How do you hold on to a surface where greasy methionines and valines lie among acidic side chains and glycines that offer little but backbone? A binder has to cover the nonpolar parts without leaving polar groups buried and unpaired. That is the problem posed by this site on bacterial NrdH-redoxin.

Here is the target: MYMQIKIYSTPMCPYCHMLKDYLKGKGIQFEDINVATDEAAAEEMVKKSGQMGVPVSIIAKDDSTEEVIVGFDKARLNQILGIN

And here is our starting nanobody: DVQLVESGGGLVNPGGSLRLSCAASGRTFSTRIMGWFRQAPGKEREFVVAINRRGITLDAVSLEGRFTISRDNAKNTVYLQINSLRPEDTAVYYCASQPWGYSYRTYDPDEWDYWGQGTLVTVSS

Every structure and every verdict on binding here is computed, not measured. Numbering runs sequentially along each chain, with no antibody scheme. Each mutant is made from the best binder so far, which I call the template.

We begin in CDR3 with p.Tyr104Arg. The starting design has no reliable pose, so we cannot say what the tyrosine touches. When introduced into this binder, the mutation is predicted to impair binding. The mutant cannot be placed either, which leaves the cause open.

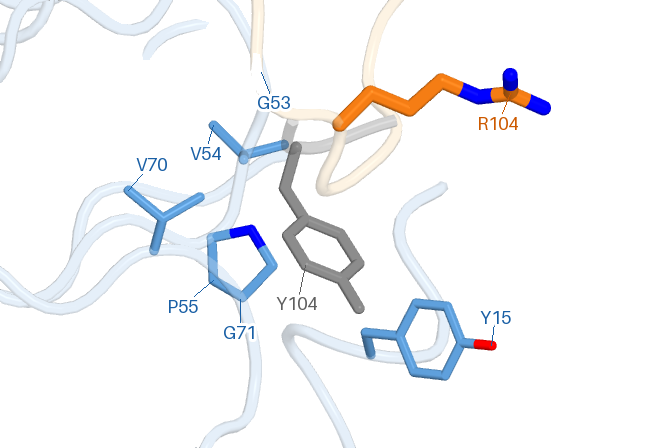
The p.Tyr104Arg site with target Tyr15, Val54 and Val70, showing the old side chain in gray, the new one in orange and the target's residues in blue. Here and below, any dashes link polar atoms that lie close in one sampled model; some don't hold up in repeat predictions, and the text doesn't count them.

Now take p.Trp100Phe with p.Tyr107Lys, both in CDR3, again with no known contacts to start from. With these mutations, the complex is expected to form more readily, and this becomes the template. A credible pose appears, with Phe100 against target Val35 and Ala36, and Lys107 grazing target Gly50. The smaller ring may fit better, but either mutation could be responsible.

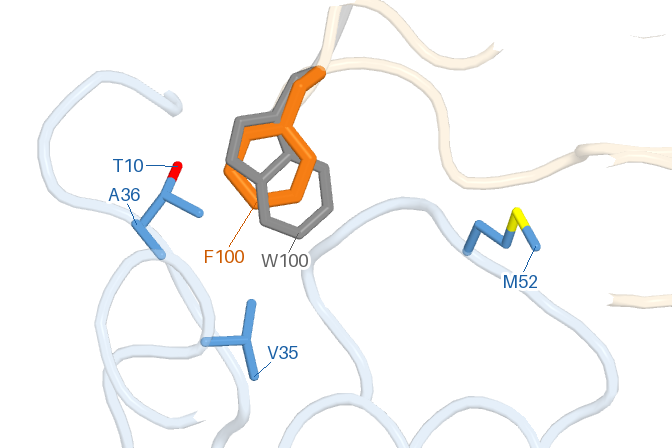
The p.Trp100Phe site with target Thr10, Val35, Ala36 and Met52.

The binder is next altered by p.Tyr102His and p.Lys107Leu, where the tyrosine rests on target Met12 and the lysine brushes target Gly50. Its modelled grip stays as it was, and so does the template. His102 keeps the methionine contact, while Leu107 skims target Gly50 and Gln51. Elsewhere, hydrogen bonding gained by Tyr104 may offset that lost by Thr106.

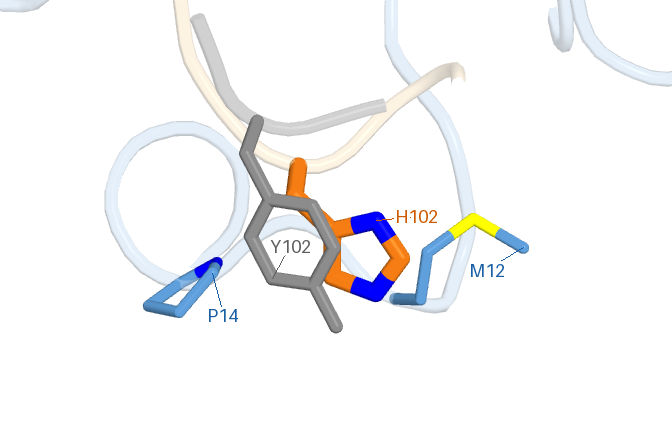
The p.Tyr102His site with target Met12 and Pro14.

Consider p.Gly101Asn with p.Tyr104Gln. The glycine's backbone hydrogen-bonds to target Thr10, and the tyrosine lies on target Val70 and Gly71. This mutant's predicted grip loosens, and its pose becomes uncertain. Losing either the glycine's flexibility or the ring's broad face could explain that.

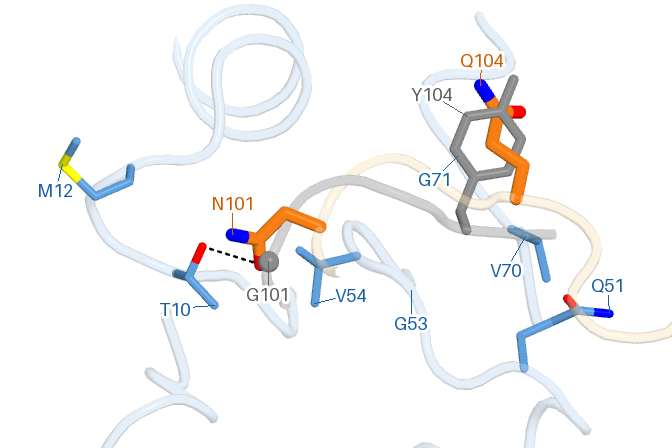
The p.Gly101Asn and p.Tyr104Gln sites with target Thr10, Val70 and Gly71.

With p.Ile56Ala and p.Tyr102Gly, we change a CDR2 isoleucine lying on the target's helical Ala42, Glu43 and Val46, and the ring on target Met12. Together they greatly impair predicted binding. No dependable pose remains, plausibly because so much nonpolar surface is removed.

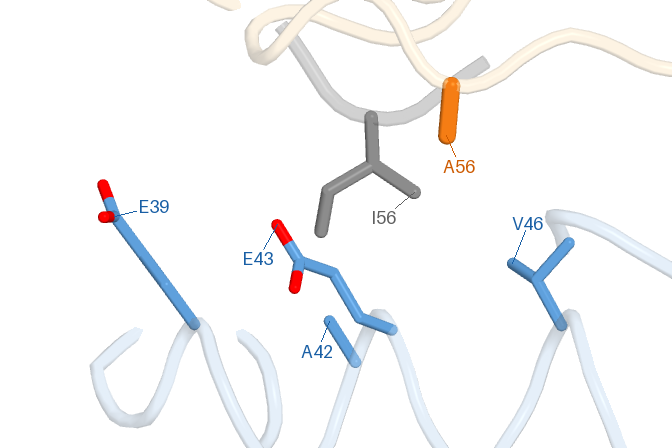
The p.Ile56Ala site with target Glu39, Ala42, Glu43 and Val46.

Nearby, Leu58 touches target Val46 and Gly50. If the binder undergoes p.Leu58Val, the complex is expected to form about as readily, so the template stands. Valine meets target Gly50 and Met52, apparently exchanging one nonpolar partner for another.

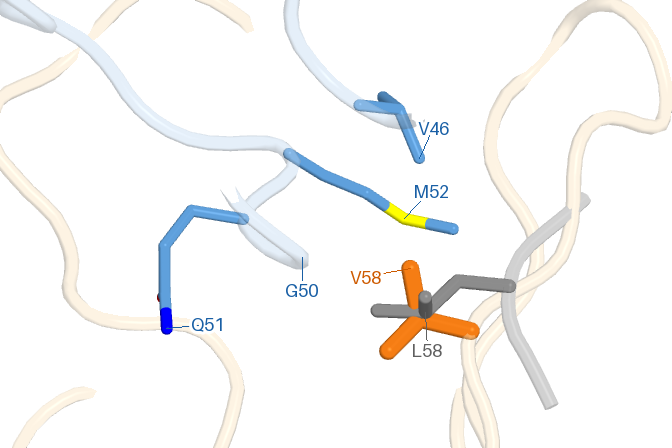
The p.Leu58Val site with target Val46, Gly50, Gln51 and Met52.

Back at the ring over target Val70 and Gly71, the binder is altered by p.Tyr104Asp. Its computed grip is thereby loosened. There is no trustworthy pose to inspect, but a short, charged side chain is probably a poor substitute on that nonpolar patch.

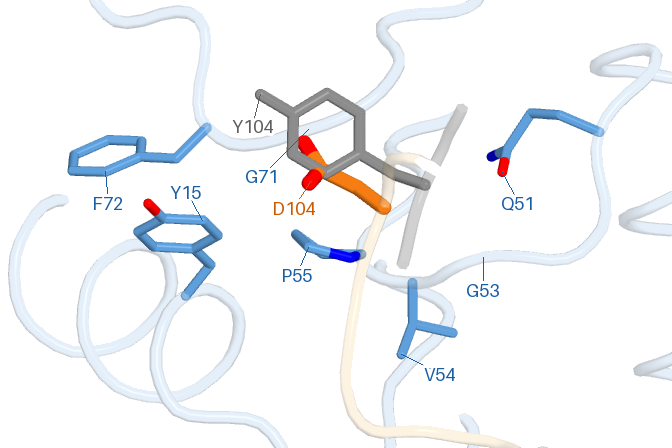
The p.Tyr104Asp site with target Tyr15, Val54, Gly71 and Phe72.

Next come p.Leu58Tyr and p.Thr106Val. The leucine sits on target Val46 and Gly50; the threonine hydrogen-bonds with target Gln51 and the backbone of target Met52, which it also leans on. The modelled grip loosens sharply, with no clear pose. Tyrosine may be too bulky, or the threonine's hydroxyl may be missed.

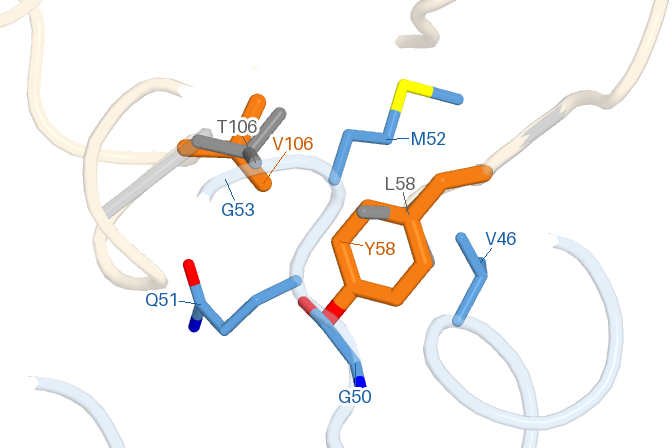
The p.Leu58Tyr and p.Thr106Val mutant laid onto the earlier design's pose, with target Val46, Gly50, Gln51 and Met52.

What about p.Tyr104Phe, again over target Val70 and Gly71? It has essentially no effect on predicted binding and is not kept. Phenylalanine holds both contacts and adds target Tyr15, suggesting that the ring matters more than its hydroxyl.

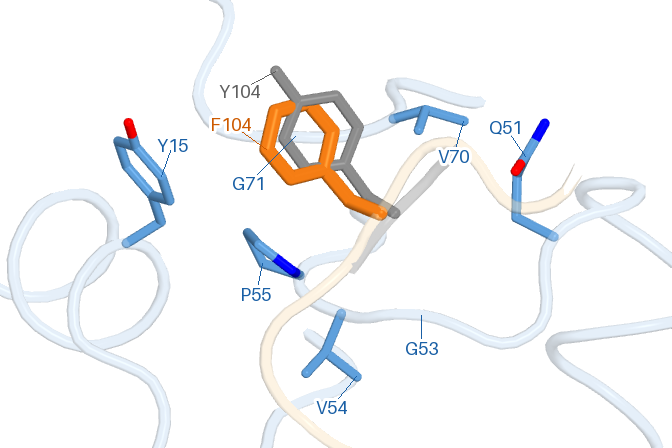
The p.Tyr104Phe site with target Tyr15, Val70 and Gly71.

In CDR2, the binder's Asn52 only just reaches the target's Met52. If it undergoes p.Asn52Tyr, the complex is expected to form far more readily, and we have a new template. Tyr52 settles against that methionine, and the favorable pairing of aromatic rings with polarizable sulfur is a likely reason. Neighbors adjust too: Arg53 and Ile56 now touch target Glu39, while Arg54 loses its salt bridge to it.

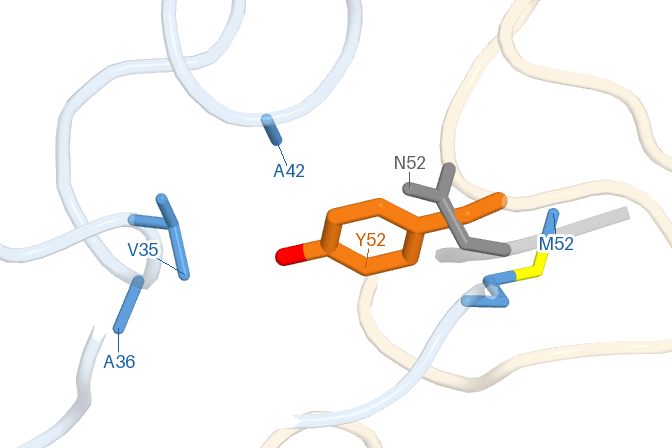
The p.Asn52Tyr site with target Val35, Ala36, Ala42 and Met52.

This binder is altered by p.Ile56Lys and p.Ser103Tyr. The isoleucine lies along the target helix, and the serine pairs backbone to backbone with target Val54. The predicted grip is greatly loosened, and the pose is unresolved. A charge near target Val46, or a bulky ring crowding the backbone pairing, could be the cause.

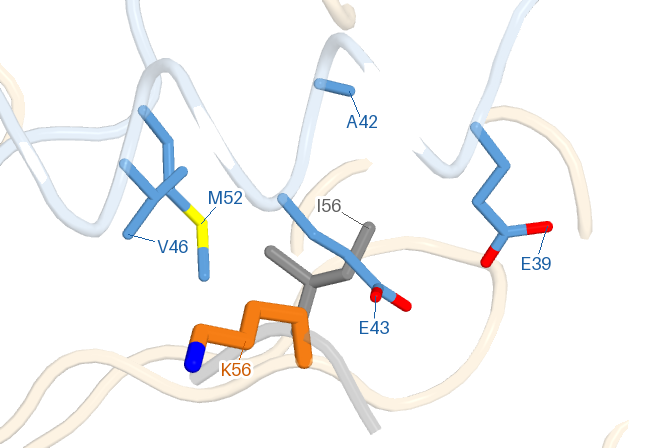
The p.Ile56Lys site with target Glu39, Ala42, Glu43 and Val46.

In CDR1, p.Ile33Trp replaces another residue touching target Met52. This mutant's computed grip loosens. Tryptophan reaches target Val46 and Met52 and even hydrogen-bonds to the methionine's backbone, but the binder's Tyr52 loses its contact there. The new contacts may displace a more valuable one.

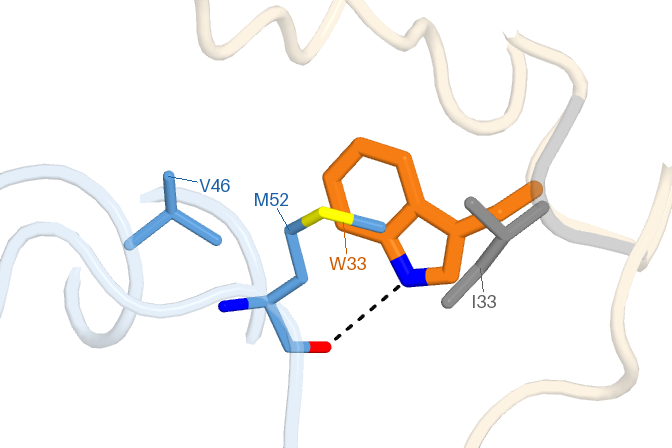
The p.Ile33Trp site with target Val46 and Met52.

Now we pair p.Ile33Leu, at that same methionine contact, with p.Gly101Ala, at the backbone bond to target Thr10. Introduced together, they severely impair predicted binding, and the binder cannot be placed with confidence. Both changes are chemically modest, so at least one position seems very sensitive to shape.

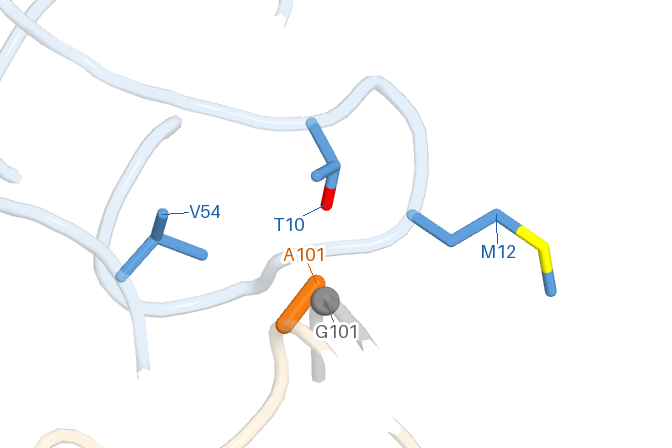
The p.Gly101Ala site with target Thr10, Met12 and Val54.

Arg53 rests on target Glu39, which Arg54 hardly reaches. If the binder undergoes p.Arg53Gly and p.Arg54Pro, the complex is expected to form about as readily, and the template stays. Gly53 makes no lasting contact, Pro54 meets the glutamate, and Ile56 leaves it. Positive charge seems dispensable here.

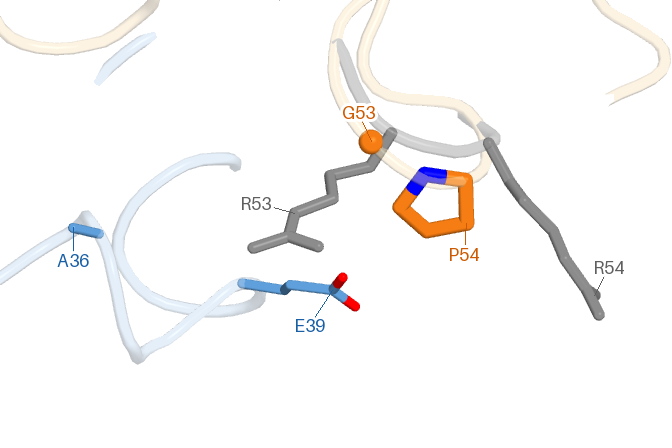
The p.Arg53Gly and p.Arg54Pro sites with target Ala36 and Glu39.

The binder is next altered by p.Ala50Gly and p.Tyr104Ile. The alanine touches target Met52; the tyrosine now covers target Tyr15, Val70 and Gly71 and pairs its backbone with target Val54. The modelled grip is much loosened, leaving no convincing pose. Perhaps a branched chain cannot replace the flat ring, or the missing methyl leaves a gap beside the methionine.

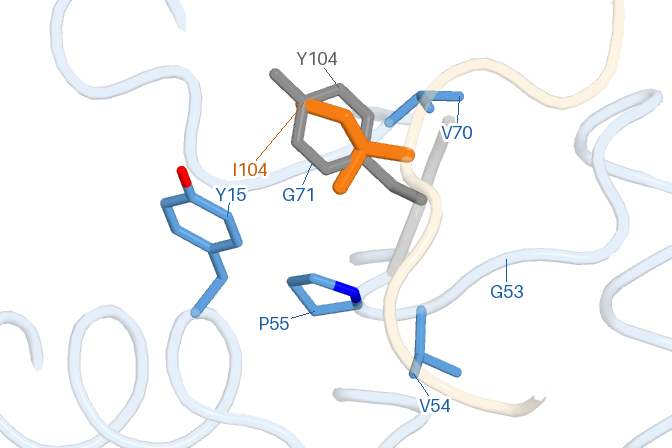
The p.Tyr104Ile site with target Tyr15, Val54, Val70 and Gly71.

Take p.Ile33Phe with p.Phe100Asn, where the old residues touch target Met52 and target Val35 and Met45, respectively. The predicted grip loosens markedly. Without a reliable pose, I can only suggest crowding at position 33 or lost nonpolar contact at 100.

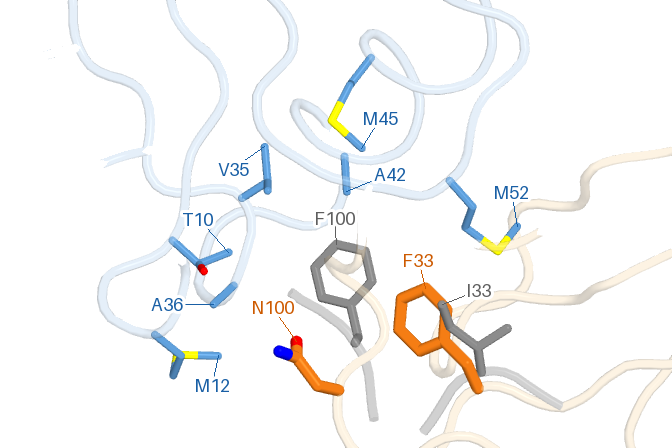
The p.Ile33Phe and p.Phe100Asn mutant laid onto the earlier design's pose, with target Val35, Met45 and Met52.

With p.Ser103Gly and p.Lys107Ser, we change the backbone partner of target Val54 and a light contact with target Gly50. The pair strongly impairs computed binding. Yet Gly103 keeps the backbone bond, Ser107 brushes target Gln51, and Arg53 gains a salt bridge to target Glu39. Although Thr106 comes off target Met52, the contacts do not explain so large a loss.

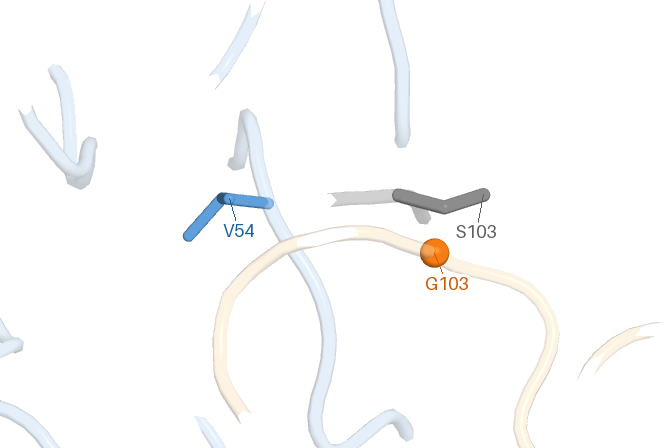
The p.Ser103Gly site with target Val54.

Ile33 and Arg53 lie against target Met52 and Glu39, respectively. If the binder undergoes p.Ile33Met and p.Arg53Leu, the complex is expected to form less readily. Both new residues keep the same partners, so the contacts offer no explanation.

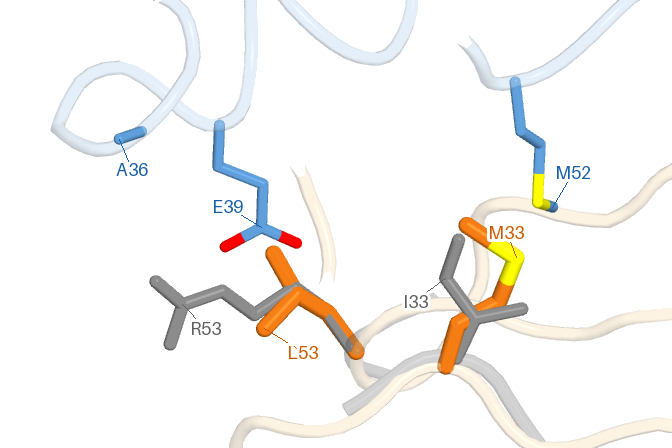
The p.Ile33Met and p.Arg53Leu sites with target Ala36, Glu39 and Met52.

Now the binder is altered by p.Leu58Thr and p.Gln98Met. The leucine spans target Val46, Gly50, Gln51 and Met52, while the glutamine has no persistent target contact. The predicted grip is tightened, and this becomes the template. Thr58 stays on target Met52 and hydrogen-bonds to the backbone of target Gly50. That bond may be the reason, though Met98, still off the target, could act indirectly.

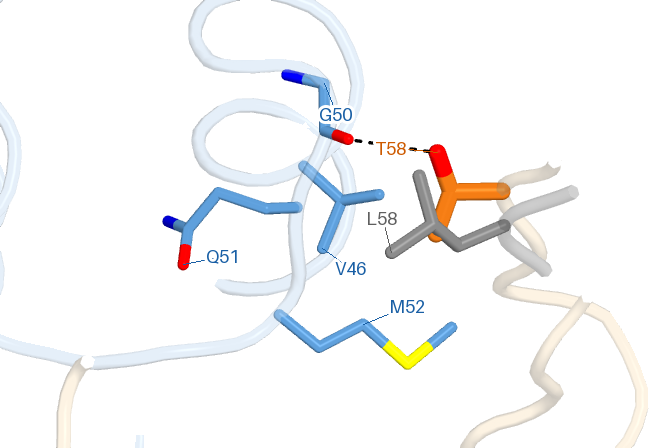
The p.Leu58Thr site with target Val46, Gly50, Gln51 and Met52.

That mutant is our best overall. It carries p.Asn52Tyr, p.Leu58Thr, p.Gln98Met, p.Trp100Phe and p.Tyr107Lys, has a confidently modelled interface, and is predicted to bind far better than the start.

Here is its sequence: DVQLVESGGGLVNPGGSLRLSCAASGRTFSTRIMGWFRQAPGKEREFVVAIYRRGITTDAVSLEGRFTISRDNAKNTVYLQINSLRPEDTAVYYCASMPFGYSYRTKDPDEWDYWGQGTLVTVSS

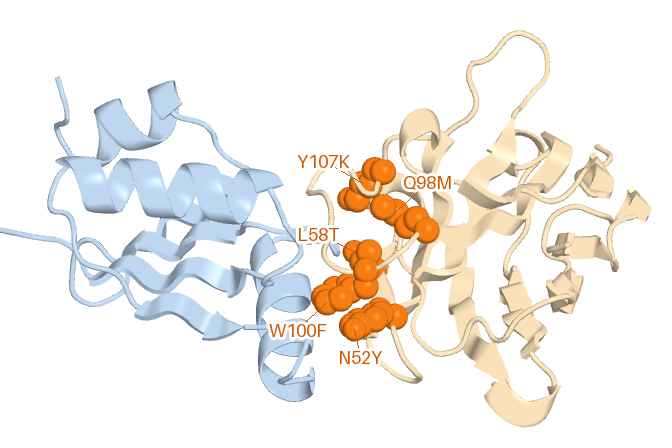
The whole final complex, with the target pale blue, the binder pale orange and the side chains that differ from the start as orange spheres.

So what does this target want? The predictions favor a fitted nonpolar pocket around its Met52, built from binder Ile33, Ala50, Tyr52 and Thr58, with the tyrosine giving the clearest single gain. Around it, they favor binder Ile56 on the helix, Phe100 on target Val35 and Met45, a ring at 102 on target Met12, and tyrosine or phenylalanine at 104 over target Val70 and Gly71. Hydrogen bonds rely heavily on backbone: binder Gly101 reaches target Thr10, binder Ser103 and Tyr104 pair with target Val54, and binder Thr58 and Lys107 meet target Gly50.

The predictions argue against charge at 104 and tryptophan at 33. Less certainly, because those mutations come in pairs, they discourage other replacements at 33, a large ring at 58, small or polar residues at 56 and 100, and changes to Gly101 or Ser103. A salt bridge to target Glu39 appears optional, so the computed preference is for close nonpolar fit with the backbone hydrogen bonds kept intact.